# Nanobody substitutions at the surface of a cullin neddylation domain

The target, from an opisthokont cullin neddylation domain-containing protein: MAESSDVLKAVDEDRKYVIQATIVRIMKARKTMKNQALSKRSFQQISQRFAPKIPDIKKAIETLLEKEYIERVDGSKDTFAYVA

The starting nanobody (VHH): QVQLQESGGGLVMTGGSLRLSCAVSGRRILNLAIAWFRQAPGKEREFVSGMTVYDGRTYSADSVKDRFTISRDKTKNTVYLQMNSLKPEDTAVYYCAATYTSDLSDLYDPSNLKYWGQGTQVTVSS

Predicted complex (target, then binder):
């Protein structure tokens, strides 16, 4: 029971890392992207490893905003920029 | 990191108006969702109005939705609460709060808000 819970927790943390790392890699290469395009490309690339959930991608983007890996672009509709 | 400073509170007569300001430093408000809460003596902190700043979507509690308006000024990195037709029941300490979310529904529960201001007193006299 406890081991099962610990395994699921470890899988969840690993998946969060993969999602965040994928988003960072895409943004580092592209520099600026609209949210819809970023989410779509992230979904496609993560799907090579596991079936991502859209809410998990959204949460990862929020985390990366908080950590200052990305920022919103003023004057551009729903657009992110990579923070060097 | 994110620091919030409320201002604009004070004493006002019933039927009057006030505009509260929530000045944000340390981060751009464009990246945040911001909400106003209030707490009257002996009561729990309650949601008043909130905004996802990047798209300007807002929601206000039913008790204030026809009298209070939340707005933003991205160049001043500030969010406002315009309070019209004030009633004695609006007397409270008003707090602004912020968190990183794109989901407006996250703003209703104060436990979801990560950053809080110190509060500003609003007193509405008869």

The site combined a helical face (target Lys58, Glu62, Leu65, Glu66), a strand (Ile70, Glu71, Arg72) and loop residues (Glu68, Val73, Asp74, Lys77, Asp78). It was largely acidic, with Leu65 and the long side chain of Arg72 offering surfaces to pack against. Numbering is sequential along each chain, without an antibody scheme.

All structures and outcomes here came from computational prediction, and none was measured in an assay. Each mutant was built on and compared with the working design, meaning the best one up to that point. Substituted residues always belong to the binder.

## CDR1 and its neighbors along the target strand

Asn31Tyr with Lys114Arg appeared to impair predicted binding severely. Asn31 had packed on target Leu65 and hydrogen-bonded to the backbone of Arg72, while binder Lys114 had formed a salt bridge with Glu66. The mutant had no reliable pose. Since arginine keeps the charge, the bulky tyrosine was the likelier culprit, though the pair left that open.

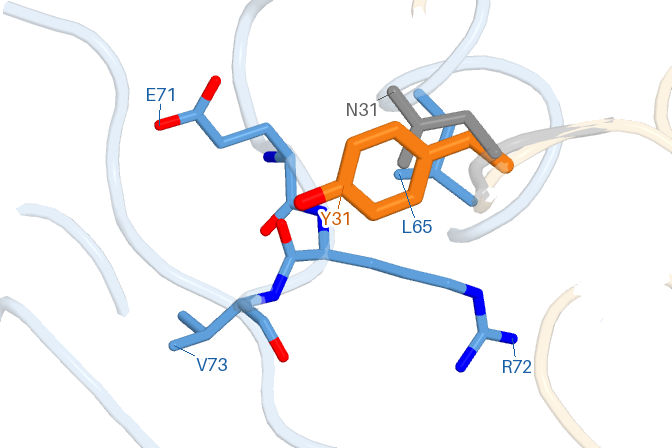
Asn31Tyr laid onto the earlier pose near target Leu65 and Arg72, with the old side chain gray, the new one orange and target residues blue. These views use one predicted model apiece and draw its polar contacts as dashes; the text counts only contacts that most of the models share.

The Arg27Gly, Arg28Thr mutant was expected to bind less tightly than the working design. The arginines had formed salt bridges with target Glu68 and Glu71, respectively. No convincing pose remained, plausibly because two positive charges had been removed opposite an acidic surface.

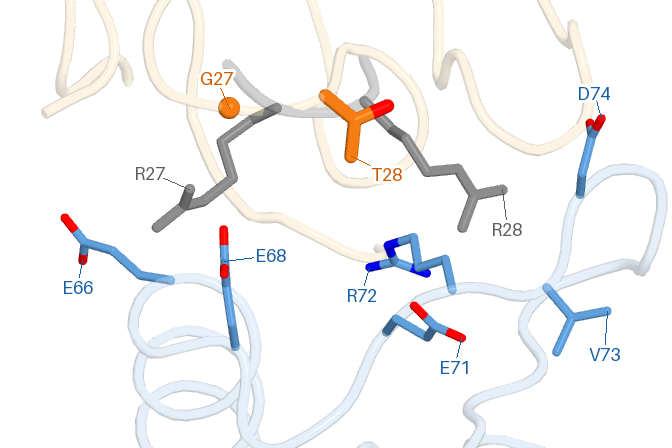
Arg27Gly and Arg28Thr near target Glu68 and Glu71.

It seemed that Ala33Ser with Tyr108Leu was highly unfavorable to modelled binding. Neither original residue had touched the target consistently, so contacts did not explain why the pose became uncertain. They may have supported the binder's own loops.

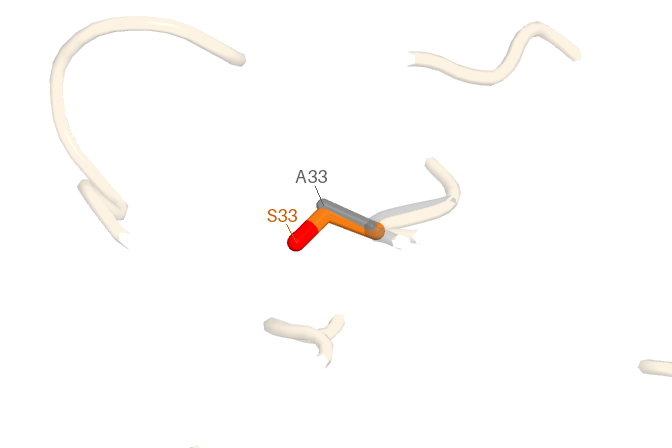
Ala33Ser, with no target residue close enough to draw.

Leu30Tyr with Tyr54Glu appeared to weaken predicted binding sharply, leaving no dependable pose. Leu30 had rested on target Arg72 and Asp74, and Tyr54 on Arg72 and Asp78. Glutamate would replace a packing ring with a negative charge beside Asp78, a possible source of repulsion.

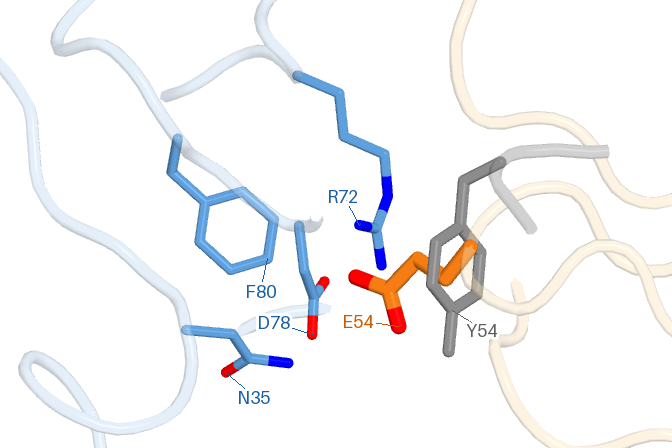
Tyr54Glu laid onto the earlier pose near target Arg72 and Asp78.

The Asn31Glu, Thr101Arg mutant was predicted to bind far less tightly, and its placement was uncertain. Thr101 had only grazed target Glu62, whereas Asn31 had bonded to the Arg72 backbone. A glutamate side chain normally cannot donate a hydrogen bond as asparagine can, and it would bring another negative charge to an acidic site.

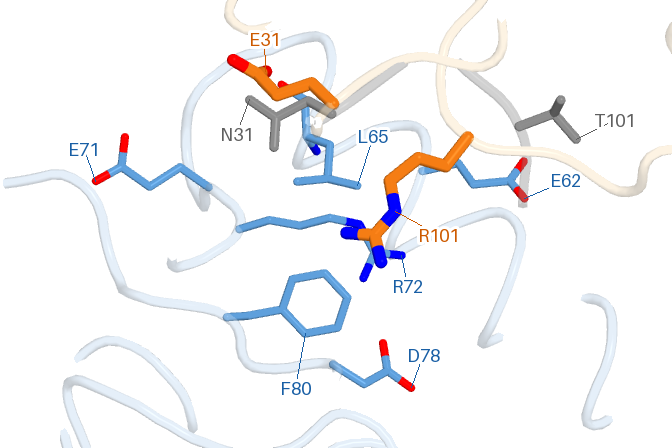
Asn31Glu and Thr101Arg laid onto the earlier pose near target Glu62, Glu71 and Arg72.

Arg28Lys with Thr101Phe seemed unfavorable to computed binding. Phe101 packed against target Asn35, Lys58, Ile61, Glu62, Arg72 and Phe80, far beyond the threonine's reach, but Lys28 did not keep the salt bridge to Glu71. Either that loss or the cost of fitting the ring may have outweighed the added packing.

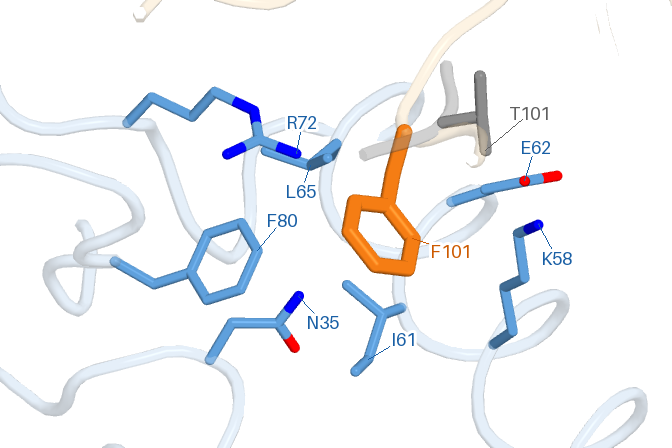
Thr101Phe among target Lys58, Ile61, Glu62, Arg72 and Phe80, with the old binder laid onto the new pose.

Arg27Pro with Arg28Trp appeared to damage predicted binding badly, and the complex could not be modelled with confidence. Neither replacement could reproduce the salt bridges to target Glu68 and Glu71. Proline may also have restricted the shape of CDR1.

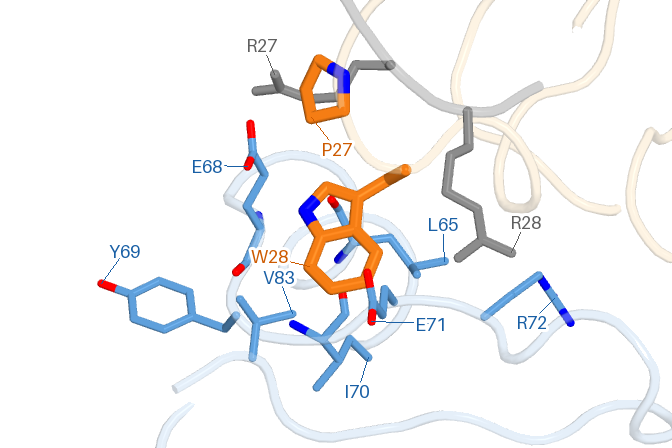
Arg27Pro and Arg28Trp laid onto the earlier pose near target Glu68 and Glu71.

The single mutant Asn31Arg was expected to bind much more weakly and gave no trustworthy pose. A positive charge was therefore not helpful everywhere on this acidic site. Together with the tyrosine and glutamate mutants, it suggested that the space by target Leu65 and the Arg72 backbone suited a short, neutral hydrogen-bonding side chain.

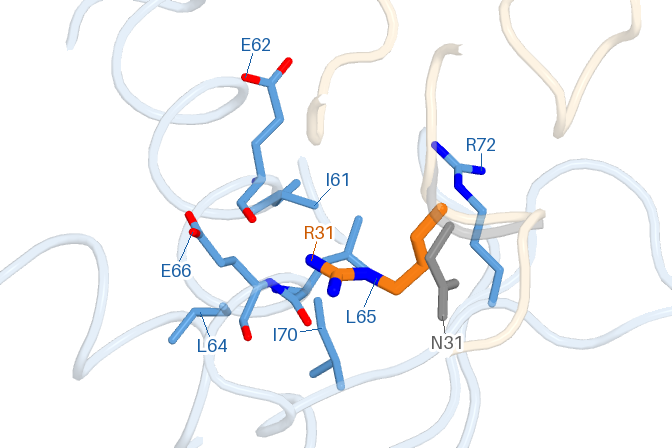
Asn31Arg laid onto the earlier pose near target Leu65, Ile70 and Arg72.

It seemed that Leu30Phe with Thr52Ile was favorable to predicted binding, and the pair entered the working design. Phe30 kept the leucine's contacts with target Arg72 and Asp74 and added Val73, while binder Lys114 gained packing on Glu66. Position 52 made no lasting target contact before or after. The broader ring was the more obvious explanation, although an indirect contribution from Ile52 remained possible.

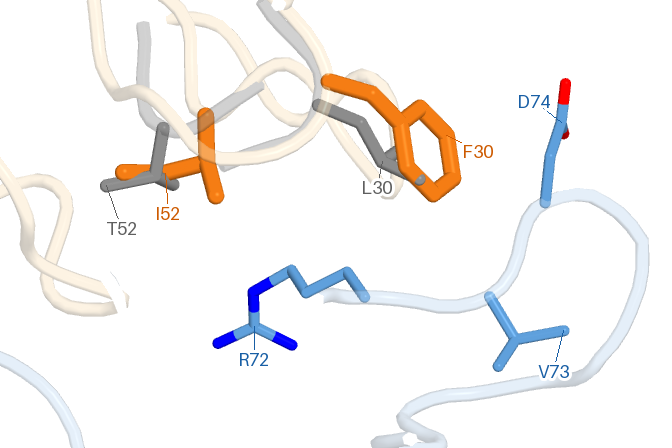
Leu30Phe and Thr52Ile, with target Arg72, Val73 and Asp74.

## The side chains around target Arg72 and Leu65

Tyr54Leu with Asp103Gln appeared to impair modelled binding heavily. In the working design, Tyr54 packed on target Arg72 and Asp78 and hydrogen-bonded to Asp78, while Asp103 formed a salt bridge with Lys58. The substitutions removed the hydroxyl and the charge suited to those interactions, and no clear pose emerged.

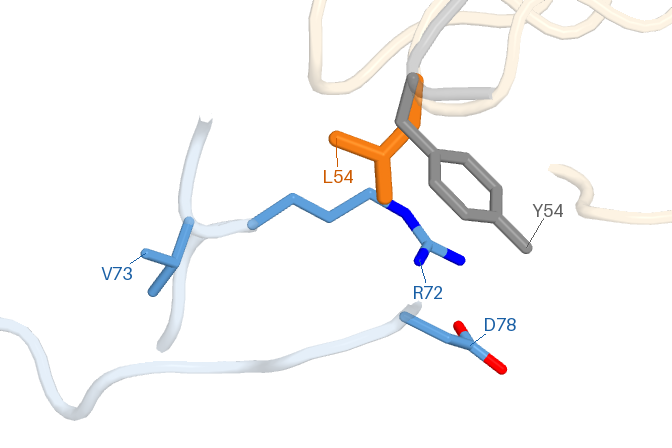
Tyr54Leu laid onto the earlier pose near target Arg72 and Asp78.

The Tyr54Phe, Tyr100Ser mutant was predicted to bind far less tightly, again without a credible pose. Phenylalanine kept the ring but lacked a hydroxyl for target Asp78. Serine gave up the ring that had covered Glu62, Leu65 and Glu66. Either loss could have been responsible.

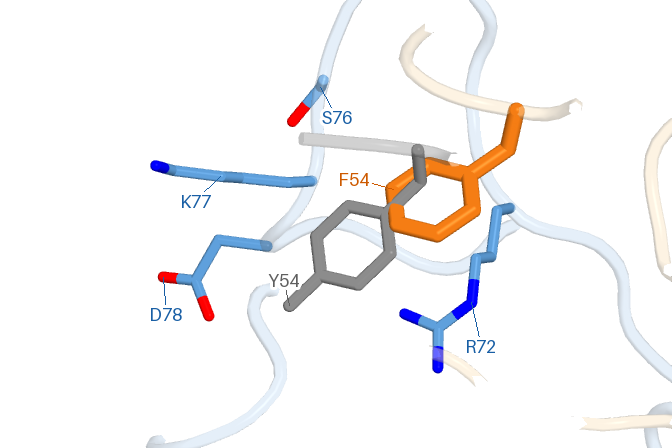
Tyr54Phe near target Arg72 and Asp78.

Phe30Trp with Tyr100Phe seemed favorable to computed binding, and both were carried forward. Trp30 packed on target Arg72 and Asp74, no longer on Val73, and added a hydrogen bond to the Arg72 backbone, something an indole can donate and a phenyl ring cannot. Phe100 stayed on Leu65 and Glu66 but let go of Glu62, suggesting that the hydroxyl was dispensable. Binder Arg27 also gained a hydrogen bond to the Leu65 backbone. The benefit could not be assigned to either substitution alone.

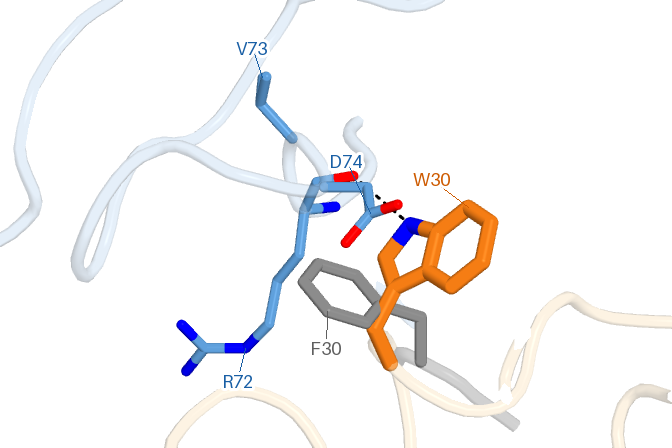
Phe30Trp beside target Arg72, Val73 and Asp74.

Tyr54Ala with Thr101Ile appeared to reduce predicted binding greatly, and the pose was unresolved. Alanine could supply neither the tyrosine's packing on target Arg72 nor its bond to Asp78. That probably mattered more than Thr101's glancing contact with Glu62, although isoleucine may have fitted poorly too.

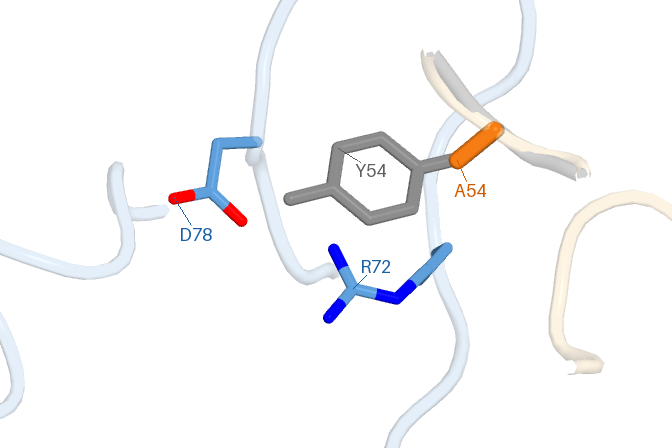
Tyr54Ala laid onto the earlier pose near target Arg72 and Asp78.

The Phe100Lys, Tyr115Leu mutant was expected to bind much less tightly and could not be placed reliably. Phe100 had covered target Leu65 and Glu66, and Tyr115 had hydrogen-bonded to Glu66. Leucine could not make that bond, and a charged, flexible lysine was probably a poor cover for the hydrophobic Leu65.

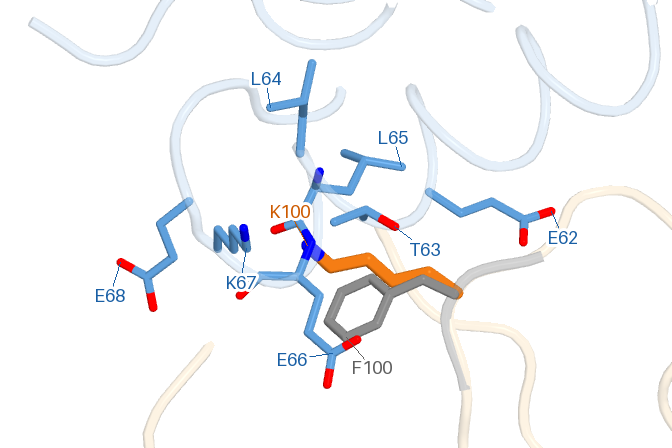
Phe100Lys laid onto the earlier pose near target Glu62, Leu65 and Glu66.

It seemed that Trp30Arg with Phe100Met was strongly unfavorable to modelled binding, with no well-defined pose. Flexible chains replaced both the ring on target Arg72 and Asp74 and the ring on Leu65 and Glu66. Flat packing surfaces were lost, and Arg30 may also have been repelled by Arg72.

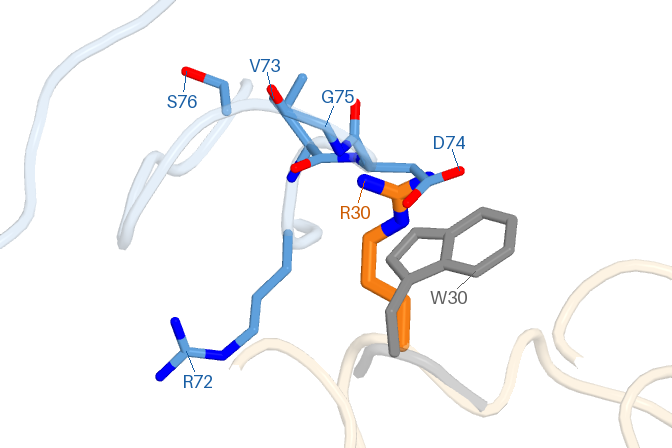
Trp30Arg laid onto the earlier pose near target Arg72 and Asp74.

## The helix end and the flanking loops

Arg27Ile with Thr101Lys appeared to impair predicted binding severely. Ile27 packed on target Glu66 and Glu68 but lacked the arginine's bond to the Leu65 backbone, and Lys101 only brushed Glu62 and Arg72. The binder shifted: Trp30 lost its hold on Arg72, and Tyr54 its bond to Asp78. New contacts, from binder Arg28 and Asn31 to Glu71 and between the backbones of Tyr54 and target Gly75, apparently did not compensate.

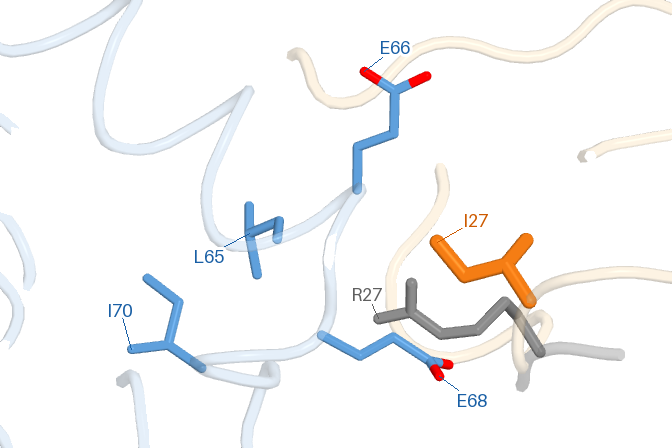
Arg27Ile near target Leu65, Glu66 and Glu68.

The Tyr54Trp, Ser102Arg mutant was predicted to bind far more weakly, and no firm pose was found. Tryptophan was aromatic but may have been unable to match the tyrosine's bond to target Asp78. Ser102 had lightly touched Glu62 and Arg72, so arginine there risked crowding and charge repulsion.

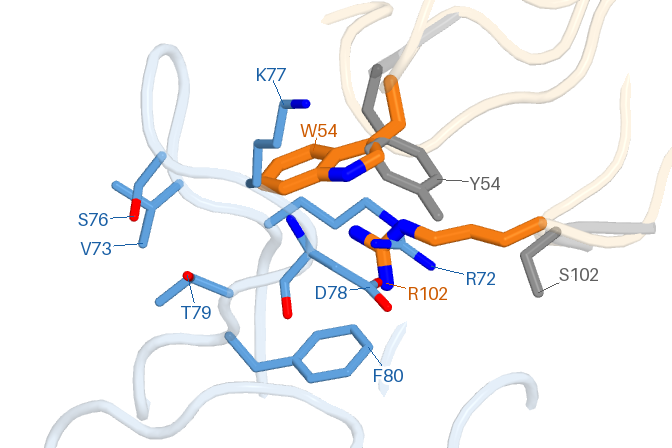
Tyr54Trp and Ser102Arg laid onto the earlier pose near target Arg72, Asp78 and Phe80.

Arg27Asn alone seemed very unfavorable to computed binding. Asn27 kept the hydrogen bond to the target Leu65 backbone but no longer packed on Glu68. Farther away, the Tyr54 bond to Asp78 and the Asp103 salt bridge to Lys58 disappeared. Binder Asn31, Tyr54 and Phe100 gained packing on Glu71, Lys77 and Glu62, respectively, and binder Asp106 moved clear of the like-charged Glu62, yet none of this was enough. The arginine's length and charge probably helped seat the whole binder.

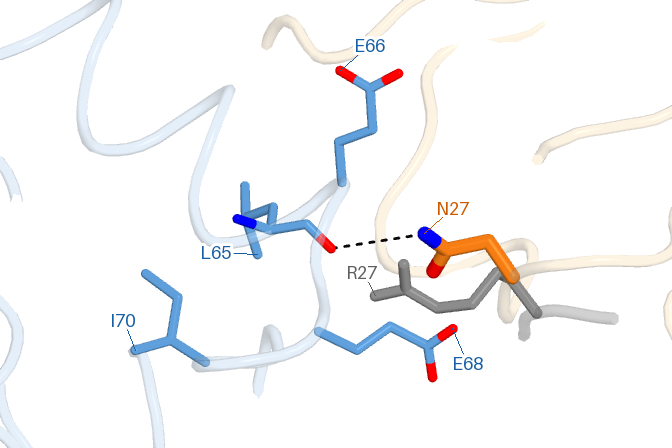
Arg27Asn near target Leu65 and Glu68.

Tyr115Lys appeared to improve predicted binding and was kept. The tyrosine's hydrogen bond to target Glu66 vanished, Lys115 made no steady contact, and binder Asn31 gained packing on Glu71. These contacts did not readily explain the gain. Longer-range attraction between lysine and the acidic helix was one possibility.

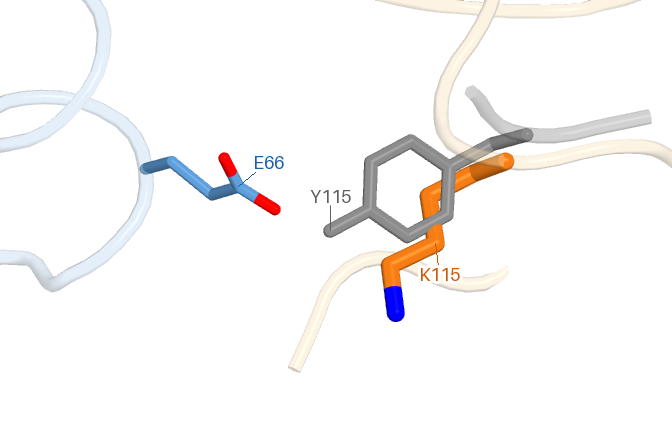
Tyr115Lys near target Glu66.

## What this surface asks of a binder

The best design overall carried Leu30Trp, Thr52Ile, Tyr100Phe and Tyr115Lys. It was predicted to bind far better than the starting nanobody, with a confidently modelled interface.

Its sequence: QVQLQESGGGLVMTGGSLRLSCAVSGRRIWNLAIAWFRQAPGKEREFVSGMIVYDGRTYSADSVKDRFTISRDKTKNTVYLQMNSLKPEDTAVYYCAATFTSDLSDLYDPSNLKKWGQGTQVTVSS

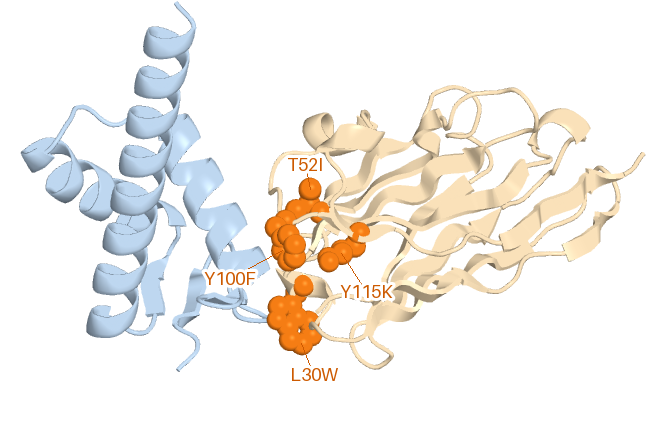
The final complex, with the target pale blue, the binder pale orange and the side chains that differ from the start as orange spheres.

The predictions favored a binder built around target Arg72. Tryptophan at binder position 30 packed on Arg72 and Asp74 and bonded to the Arg72 backbone, as did the short, neutral side chain of Asn31 in the case of that backbone bond. Tyrosine at 54 combined packing on Arg72 with a hydrogen bond to Asp78. Every mutant that replaced it fared much worse, though each carried a second substitution.

On the helix, the predictions favored an aromatic ring at 100, where the final phenylalanine covered target Glu62, Leu65 and Glu66, and arginine at 27 to reach both the Leu65 backbone and Glu68. Lysines suited the acidic rim: binder Lys74 paired with target Asp74, Lys114 packed on Glu66, and Lys115 helped without a steady contact. Binder Asp106 remained close to target Glu62, a possible repulsion that was never tested directly.

The predictions argued most clearly against shortening Arg27 or putting a long side chain at 31. With less certainty, they also disfavored removing the rings at 30, 54 and 100 or enlarging Thr101, where even extensive new packing came with weaker predicted binding.